The target is a STAS domain-containing protein from Luteimonas.

Target sequence: MAVATLDRDLGIEASGALKTALAAHLHAPSVELDAGGVERVHTAGLQVLLAWWQARESAGRQTRWSGCSETLRSAAATLGLATALGLDGLDDTHTHNGEQPS

Starting minibinder: SKLLKFFYEEFKSQGKKISKSEVKKVLKEAYKLLKKGKYKEASKVIAKLSPNKKGKKMYEEDPQFQLIFKYAYKNGKFKEIYN

Co-folded model of the target and the binder:
Amino acid sequence: MAVATLDRDLGIEASGALKTALAAHLHAPSVELDAGGVERVHTAGLQVLLAWWQARESAGRQTRWSGCSETLRSAAATLGLATALGLDGLDDTHTHNGEQPS
Amino acid sequence: SKLLKFFYEEFKSQGKKISKSEVKKVLKEAYKLLKKGKYKEASKVIAKLSPNKKGKKMYEEDPQFQLIFKYAYKNGKFKEIYN
Repeated sequence: MAVATLDRDLGIEASGALKTALAAHLHAPSVELDAGGVERVHTAGLQVLLAWWQARESAGRQTRWSGCSETLRSAAATLGLATALGLDGLDDTHTHNGEQPS
Repeated sequence: SKLLKFFYEEFKSQGKKISKSEVKKVLKEAYKLLKKGKYKEASKVIAKLSPNKKGKKMYEEDPQFQLIFKYAYKNGKFKEIYN
């Protein structure tokens, strides 16, 4: 299991560095993404992440979140990417903050 | 609209002097193109909001940016701009 930790800033200026960092894990059979520290997200960062995620998925490789900040989750949801990035109910498997319907 | 706020904050954070009204106008133009299946053209319209050449080129030329806007369109996110 390889672990990839995302940088604080997934803005447009950081998109090249993000692409390079993710490329190091592109072919690993199994990767855990730790995005708990992400504080800024631009469309460019989401594009890089989506492309990498989908390339791994189409190659039959396993990718899962070990952490995802509210900033990243909210940006993905706003752009309609939650399902494509495997974020539907990710934190729901841990339902820790009492946000369950009563 | 969350979509409007997201793009407004994104381009404002890059140093672009824009209004929410200008962003809304651009997103409405892009939405018309997305409804016609013209994803590349929609991405080029949104690219006009970019404050620098690198960002503009990414929006205009990278097929994955077209895919991002396609996902937002298909999941109803662009409808919110008309609120």

Every structure and outcome below reflects how a prediction model saw the interface, and none was measured in a lab.

## Variant 1: position 10

The first substitution was Glu10 to Ser, in the binder's first helix. The glutamate packed against the target's His42 and Thr43 and hydrogen-bonded to both the backbone and side chain of Thr43.

Predicted binding was much weaker, and the starting design was kept. Serine still touched His42 but made neither hydrogen bond. Thr43 lies where a target loop turns into a helix, and serine was probably too short to reach its polar groups.

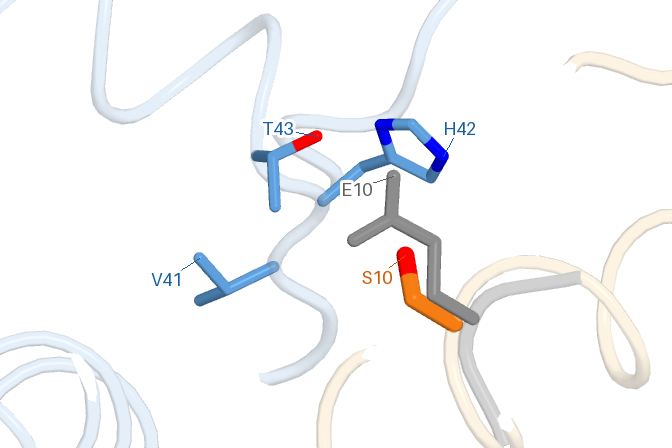
Glu10 to Ser beside the target's Val41, His42 and Thr43, with the old side chain gray, the new one orange and target residues blue. Throughout, dashed lines are the polar contacts of just the one model drawn; the text goes by what most predictions agree on, which may be fewer bonds.

## Variant 2: positions 10, 14 and 59

This variant combined Glu10 to Lys, Gln14 to His and Tyr59 to Phe. Glu10 held the target's Thr43, Gln14 lay against its Ile12 and His42, and Tyr59, in the binder's fourth helix, grazed Thr43.

The variant was dropped, with far weaker predicted binding. The model could not place the binder with confidence, so no new contacts could be read. Reversing the charge at position 10 is a plausible cause, though it was not isolated.

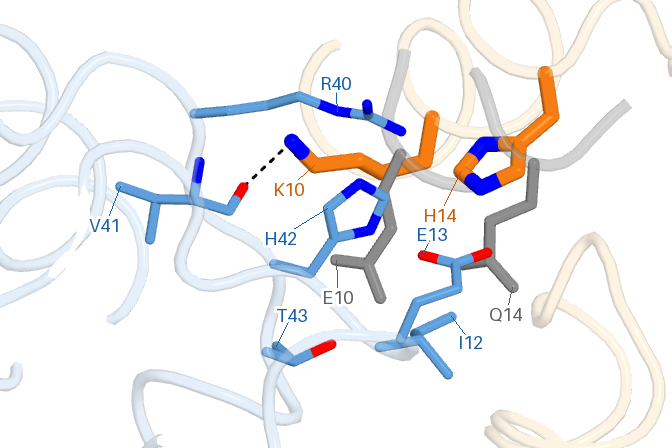
Glu10 to Lys and Gln14 to His near the target's Ile12, His42 and Thr43.

## Variant 3: positions 10, 64 and 68

Glu10 to Asn, at the Thr43 contact, came with Gln64 to Ile and Ile68 to Leu in the binder's fifth helix. Gln64 rested on the target's Gln47 and Ala51, and Ile68 on its Leu46, Gln47, Leu50 and Leu81.

Again the starting design stood, since binding was predicted to be much weaker. Asn10 bonded to His42 and the Thr43 backbone but missed the threonine side chain. Ile64 kept the old contacts, while Leu68 traded Leu46 and Leu50 for Leu79. Either the shorter polar group or the altered hydrophobic fit could have been costly.

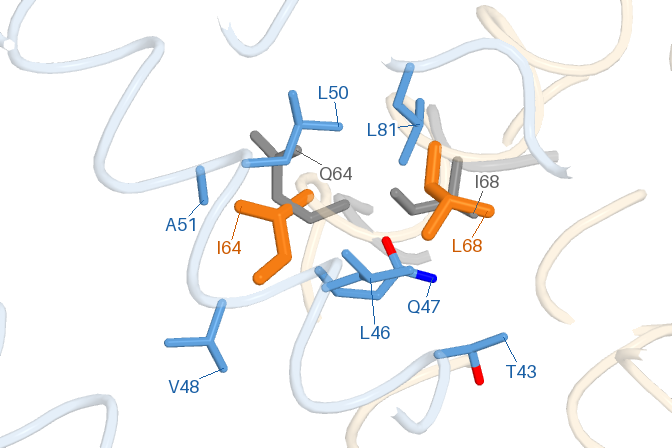
Ile68 to Leu and Gln64 to Ile against the target's Leu46, Gln47, Leu50, Ala51 and Leu81.

## Variant 4: position 71

Tyr71 to Gly removed a fifth-helix ring that covered the target's Leu50, Leu81 and Ala84 and hydrogen-bonded to its Gln54.

Predicted binding was essentially unchanged, and tyrosine stayed. Glycine only brushed the target's Leu79, and the backbone hydrogen bond from the binder's Ala72 to Leu79 also disappeared. The contacts do not explain why so much could be lost so cheaply.

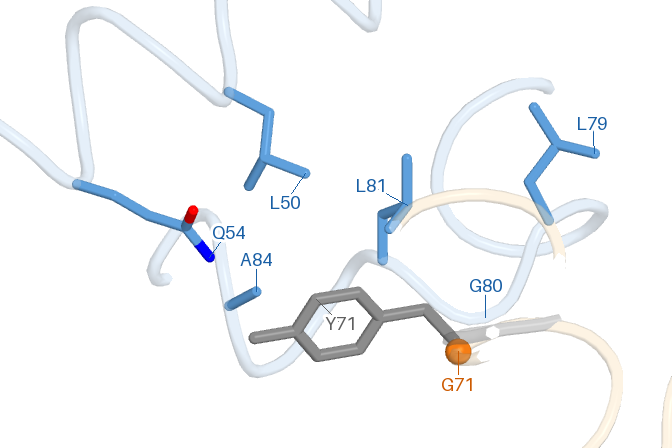
Tyr71 to Gly with the target's Leu50, Gln54, Leu81 and Ala84.

## Variant 5: positions 2, 67 and 77

Next came Lys2 to Leu, Leu67 to Phe and Lys77 to His. Lys2 skimmed the target's Thr78, and Leu67 leaned on its Leu50. Lys77, in the binder's sixth helix, lay along the target's Thr78 and Gly80 and bonded to the backbone of its Ala77.

These gave much weaker predicted binding and were discarded. Leu2 and Phe67 touched what their predecessors had, but His77 kept only Gly80, and the binder's Tyr71 left Leu50. Lost reach at 77 or crowding by Phe67 may have been responsible.

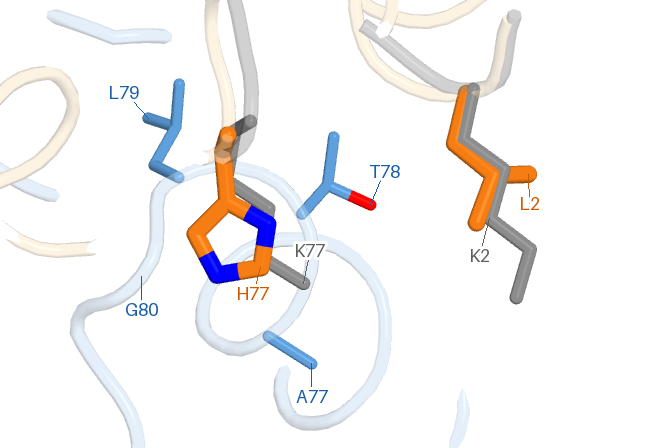
Lys77 to His and Lys2 to Leu around the target's Ala77, Thr78 and Gly80.

## Variant 6: position 72

Ala72 to Lys changed a fifth-helix residue that packed against the target's Leu79 and shared a backbone hydrogen bond with it.

The prediction was for far weaker binding, so alanine remained. Lysine still touched Leu79, but the hydrogen bond was gone, and the binder's Phe7 moved from Leu79 to Thr43. A long, charged side chain probably did not fit this close, hydrophobic contact.

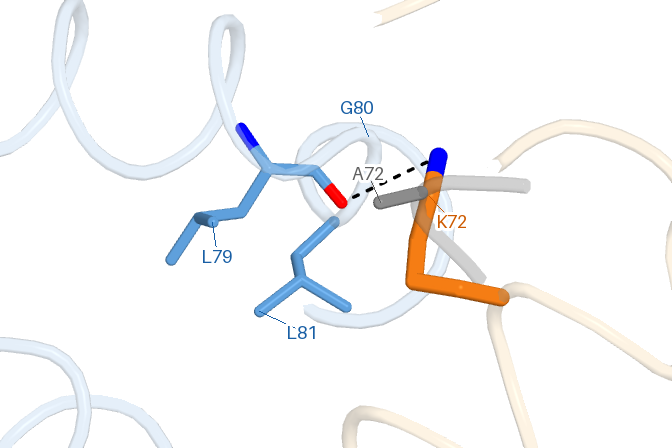
Ala72 to Lys beside the target's Leu79, Gly80 and Leu81.

## Variant 7: positions 64, 72 and 75

Here the substitutions were Gln64 to Met, Ala72 to Leu and Asn75 to Val. Gln64 contacted the target's Gln47 and Ala51, Ala72 sat on its Leu79, and Asn75 packed against its Gly80 and bonded to that residue's backbone.

None was kept, as predicted binding became much weaker. In the new pose, Met64 met the target's Lys19 and Val48. Leu72 lost the backbone bond, as lysine had, and Val75 could not replace the asparagine's hydrogen bond. Bulk at 72 may again have displaced the helix.

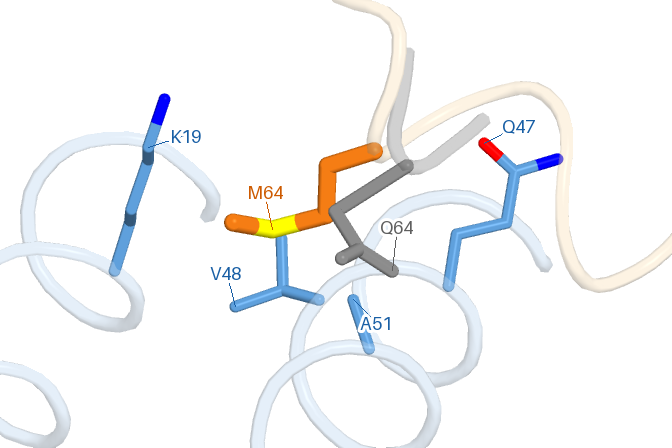
Gln64 to Met with the target's Lys19, Gln47, Val48 and Ala51, the old binder laid onto the new pose.

## Variant 8: positions 64, 67 and 72

Gln64 to Met was now joined by Leu67 to Gln and Ala72 to Thr. The old residues touched the target's Gln47 and Ala51, its Leu50, and its Leu79, respectively.

Predicted binding was stronger, and this became the best design so far. Met64 spread across Gln47, Leu50 and Ala51, while Gln67 left Leu50 and grazed Gln54. Thr72 kept alanine's contacts and added a hydrogen bond to the Leu79 backbone. Threonine seems compact enough to fit while offering a hydroxyl, and methionine suits a leucine surface, but their contributions cannot be separated.

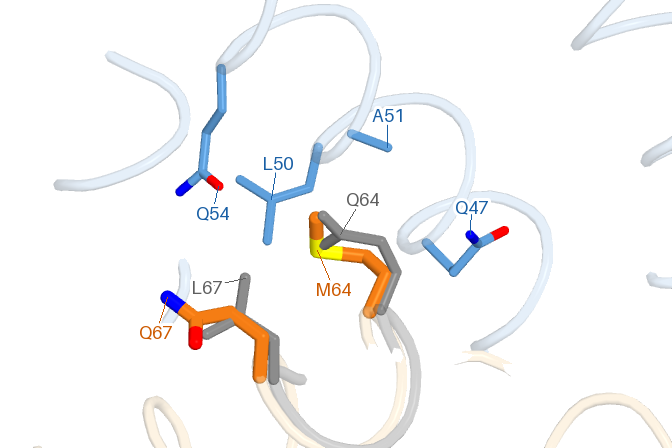
Gln64 to Met and Leu67 to Gln along the target's Gln47, Leu50, Ala51 and Gln54.

## Variant 9: position 77

Lys77 to Met replaced the binder side chain that bonded to the backbone of the target's Ala77 and packed along its Thr78 and Gly80.

This made no real difference to predicted binding, and lysine was retained. Methionine lost the hydrogen bond but kept both packing contacts, suggesting that lysine's long carbon chain mattered more than its charge.

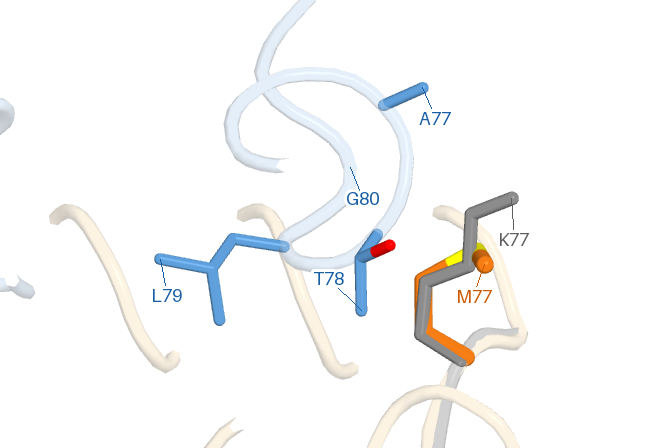
Lys77 to Met over the target's Ala77, Thr78 and Gly80.

## Variant 10: position 77

Lys77 to Val altered the same binder residue, with its contacts to the target's Ala77, Thr78 and Gly80.

Binding was predicted to be far weaker, and lysine again stayed. Valine only just reached Thr78. Taken with methionine and histidine, this suggests that the position needs a long, flexible side chain.

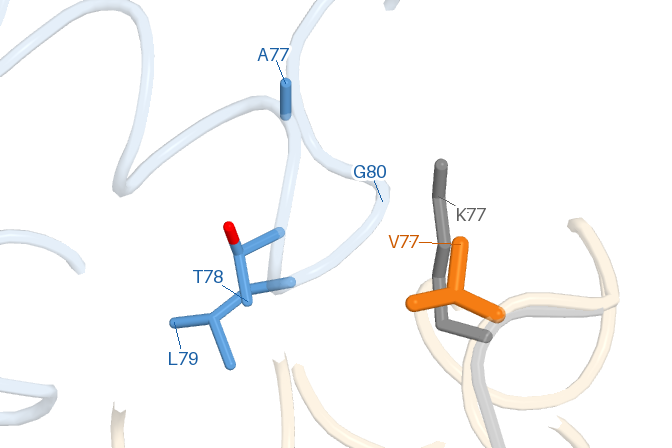
Lys77 to Val facing the target's Ala77, Thr78 and Gly80.

## Variant 11: positions 10, 55 and 59

Glu10 to Gln was combined with Gly55 to Val and Tyr59 to Leu, both in the fourth helix. Glu10 and, in this design, Tyr59 both packed against and hydrogen-bonded to the target's Thr43, while Gly55 lightly touched its Ile12.

Much weaker predicted binding ruled the set out. Gln10 preserved both hydrogen bonds and Val55 packed against Ile12, but Leu59 made no steady contact. The binder's Ser13 and Asp62 also lost their bonds to His42 and Gln47. Glutamate's charge may matter, though either fourth-helix substitution could equally have caused the loss.

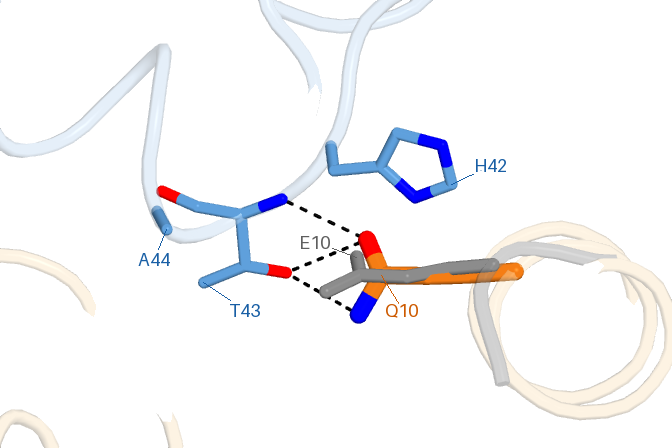
Glu10 to Gln beside the target's His42, Thr43 and Ala44.

## Variant 12: positions 14, 67 and 68

This variant carried Gln14 to Ser, Gln67 to Trp and Ile68 to Val. Gln14 packed against the target's Ile12 and His42, Gln67 grazed its Gln54, and Ile68 sat on its Gln47 and Leu81.

The best design so far held, because predicted binding was much weaker. Val68 kept both partners, but Ser14 made only glancing contacts and Trp67 scarcely met Leu50, which the binder's Met64 had left. Shortening two side chains while enlarging a third probably loosened the fit.

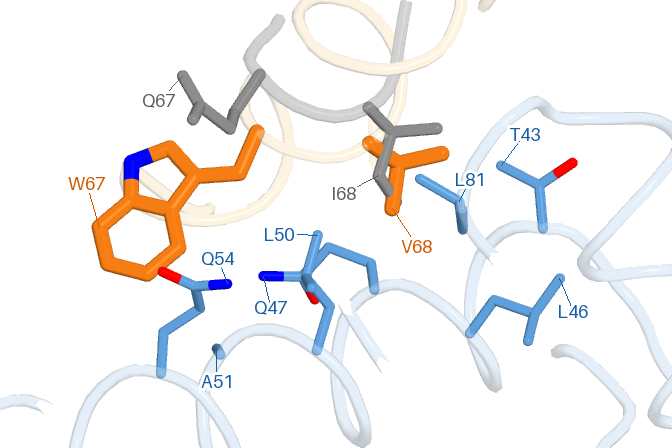
Ile68 to Val and Gln67 to Trp near the target's Gln47, Leu50, Gln54 and Leu81.

## Variant 13: position 62

Asp62 to Asn changed a residue in the binder loop before the fifth helix. The aspartate packed against and hydrogen-bonded to the target's Gln47.

The model predicted stronger binding, making this the best design so far. Asparagine kept the hydrogen bond and gained no contact, so the contacts alone do not explain the result. A neutral amide may be cheaper to shield from water than a carboxylate when its partner is uncharged.

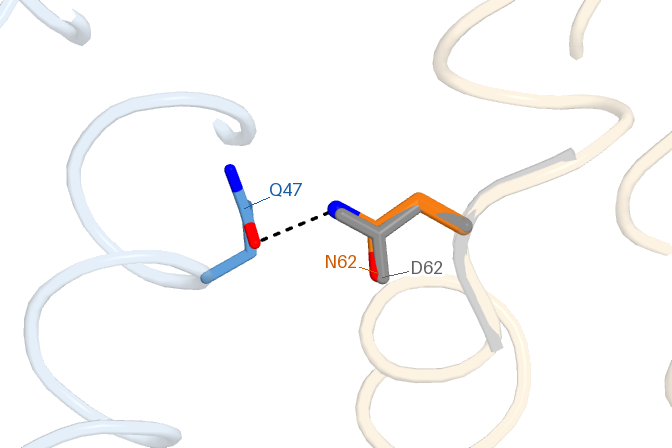
Asp62 to Asn next to the target's Gln47.

## Variant 14: positions 32, 69 and 77

Lys32 to Arg and Phe69 to Tyr accompanied Lys77 to Met. Lys32, in the binder's second helix, had no steady target contact. Phe69 touched the target's Thr43, and Lys77 engaged its Ala77, Thr78 and Gly80.

Predicted binding came out stronger, and all three were carried forward. Neither Arg32 nor Tyr69 steadily touched the target, and Met77 packed only against Thr78. However, the binder's Phe6 gained Val41 and Thr43, and its Phe7 gained Thr43. Met77 alone had been neutral earlier, so the benefit may have come indirectly, through a reseating of the first helix.

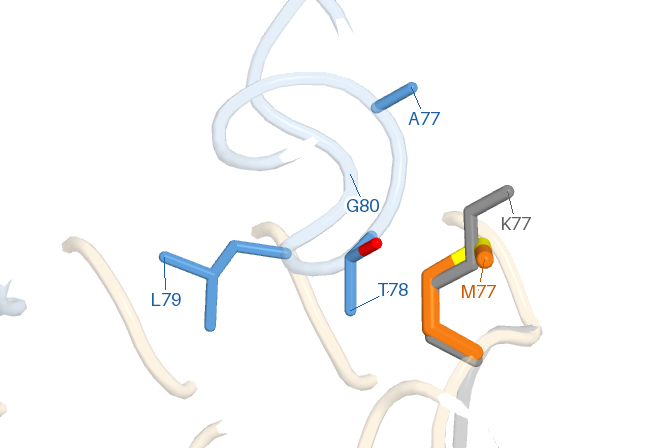
Lys77 to Met alongside the target's Ala77, Thr78 and Gly80.

## Variant 15: position 2

Lys2 to His changed a residue near the binder's amino terminus that only skimmed the target's Thr78.

Predicted binding stayed about the same, and the substitution was not adopted. Histidine made the same faint contact, as might be expected at the rim of an interface.

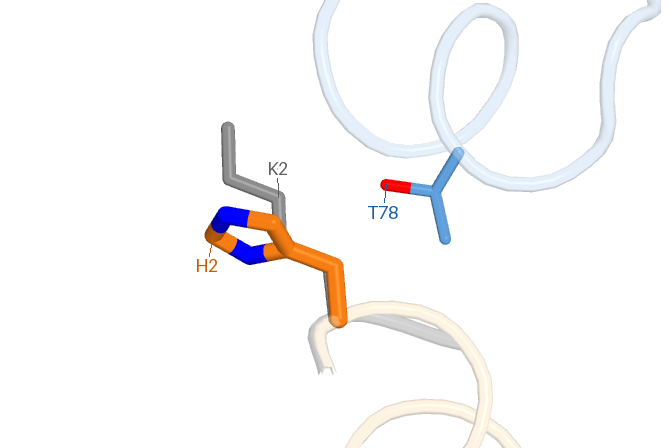
Lys2 to His near the target's Thr78.

## Variant 16: positions 6, 7 and 62

Phe6 to Tyr and Phe7 to Tyr were paired with Asn62 to Phe. Phe6 nestled among the target's Val41, His42, Thr43, Ala75 and Leu79, Phe7 bridged its Thr43 and Leu79, and Asn62 bonded to its Gln47.

The result was far weaker predicted binding, and the variant was set aside. Tyr6 formed hydrogen bonds to Thr43 but left Val41, His42 and Ala75. Tyr7 kept only Leu79, and Phe62 found no steady partner. The binder's Glu10 also lost a bond to the backbone of the target's Ala44. The added hydroxyls may have disturbed this cluster, although losing Asn62 could also account for the result.

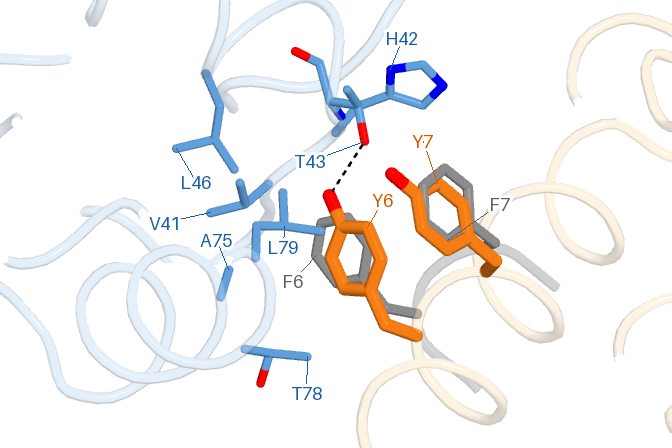
Phe6 to Tyr and Phe7 to Tyr among the target's Val41, His42, Thr43, Ala75 and Leu79.

## Variant 17: position 3

Leu3 to Phe enlarged a first-helix residue that rested on the target's Thr78.

Little changed in predicted binding, so leucine stayed. The ring likewise packed against Thr78, suggesting room for either hydrophobic shape. The backbone-to-backbone bond between the binder's Thr72 and the target's Leu79 vanished without apparent cost.

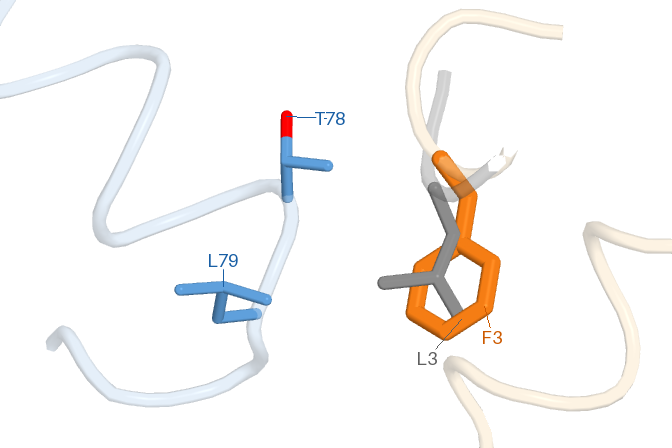
Leu3 to Phe beside the target's Thr78 and Leu79.

## Variant 18: positions 59, 62 and 75

Tyr59 to Arg, Asn62 to Val and Asn75 to Gly were made together. Tyr59 by now packed against the target's Ile12, Asn62 bonded to its Gln47, and Asn75 held its Gly80.

With binding predicted to be much weaker, none was carried forward. Arg59 and Val62 made only light contacts, and Gly75 made no steady one. Removing two hydrogen-bonding amides along with an aromatic contact probably loosened several parts of the interface at once.

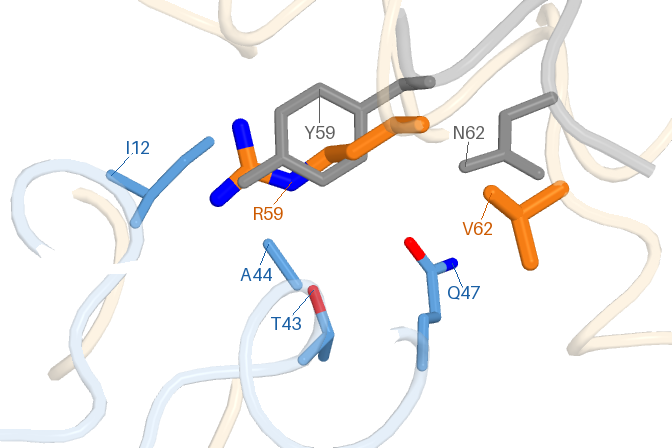
Tyr59 to Arg and Asn62 to Val near the target's Ile12, Thr43 and Gln47.

## The overall best design

Variant 14 was the best overall, with a confidently modelled interface and far stronger predicted binding than the start. It carried Lys32 to Arg, Asp62 to Asn, Gln64 to Met, Leu67 to Gln, Phe69 to Tyr, Ala72 to Thr and Lys77 to Met.

Final sequence: SKLLKFFYEEFKSQGKKISKSEVKKVLKEAYRLLKKGKYKEASKVIAKLSPNKKGKKMYEENPMFQQIYKYTYKNGMFKEIYN

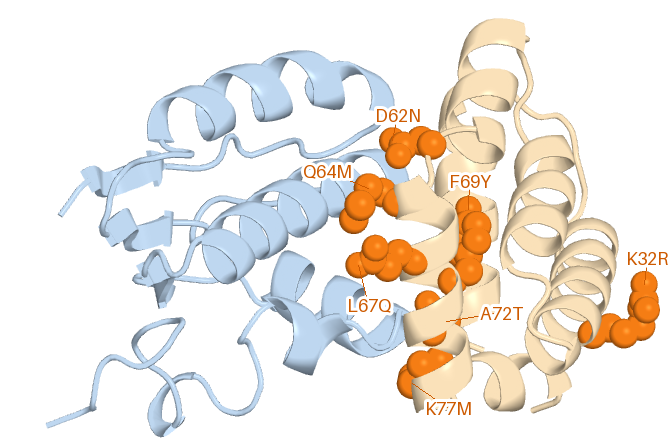
The whole final complex, target pale blue and binder pale orange, with side chains that differ from the start as orange spheres.

## What this target wants

The predictions favor glutamate at binder position 10, hydrogen-bonded to the target's Thr43 and Ala44 at the start of their helix. Every variant that replaced it had much weaker predicted binding, though only serine was tested alone. Beside it, the binder's Phe6 and Phe7 cover the surface between the target's Thr43 and Leu79.

Along the binder's fifth helix, the favored design sets hydrophobic Met64, Phe65 and Ile68 against the target helix bearing Gln47 and Leu50, with neutral Asn62 bonding to Gln47. Position 72 appears to need a small residue, alanine or threonine, against the target's Leu79. The binder's Asn75 bonds to the Gly80 backbone, and position 77 favors a long, flexible side chain such as lysine or methionine over the target's Thr78. Binder positions 2, 3 and 71 tolerated the single substitutions tried.

The predictions argue against shortening binder residue 10, placing a long or bulky side chain at 72, or putting a short, branched one at 77. Less certainly, because these came in combinations, they disfavor hydroxyls on the rings at 6 and 7 and nonpolar replacements for the asparagines at 62 and 75.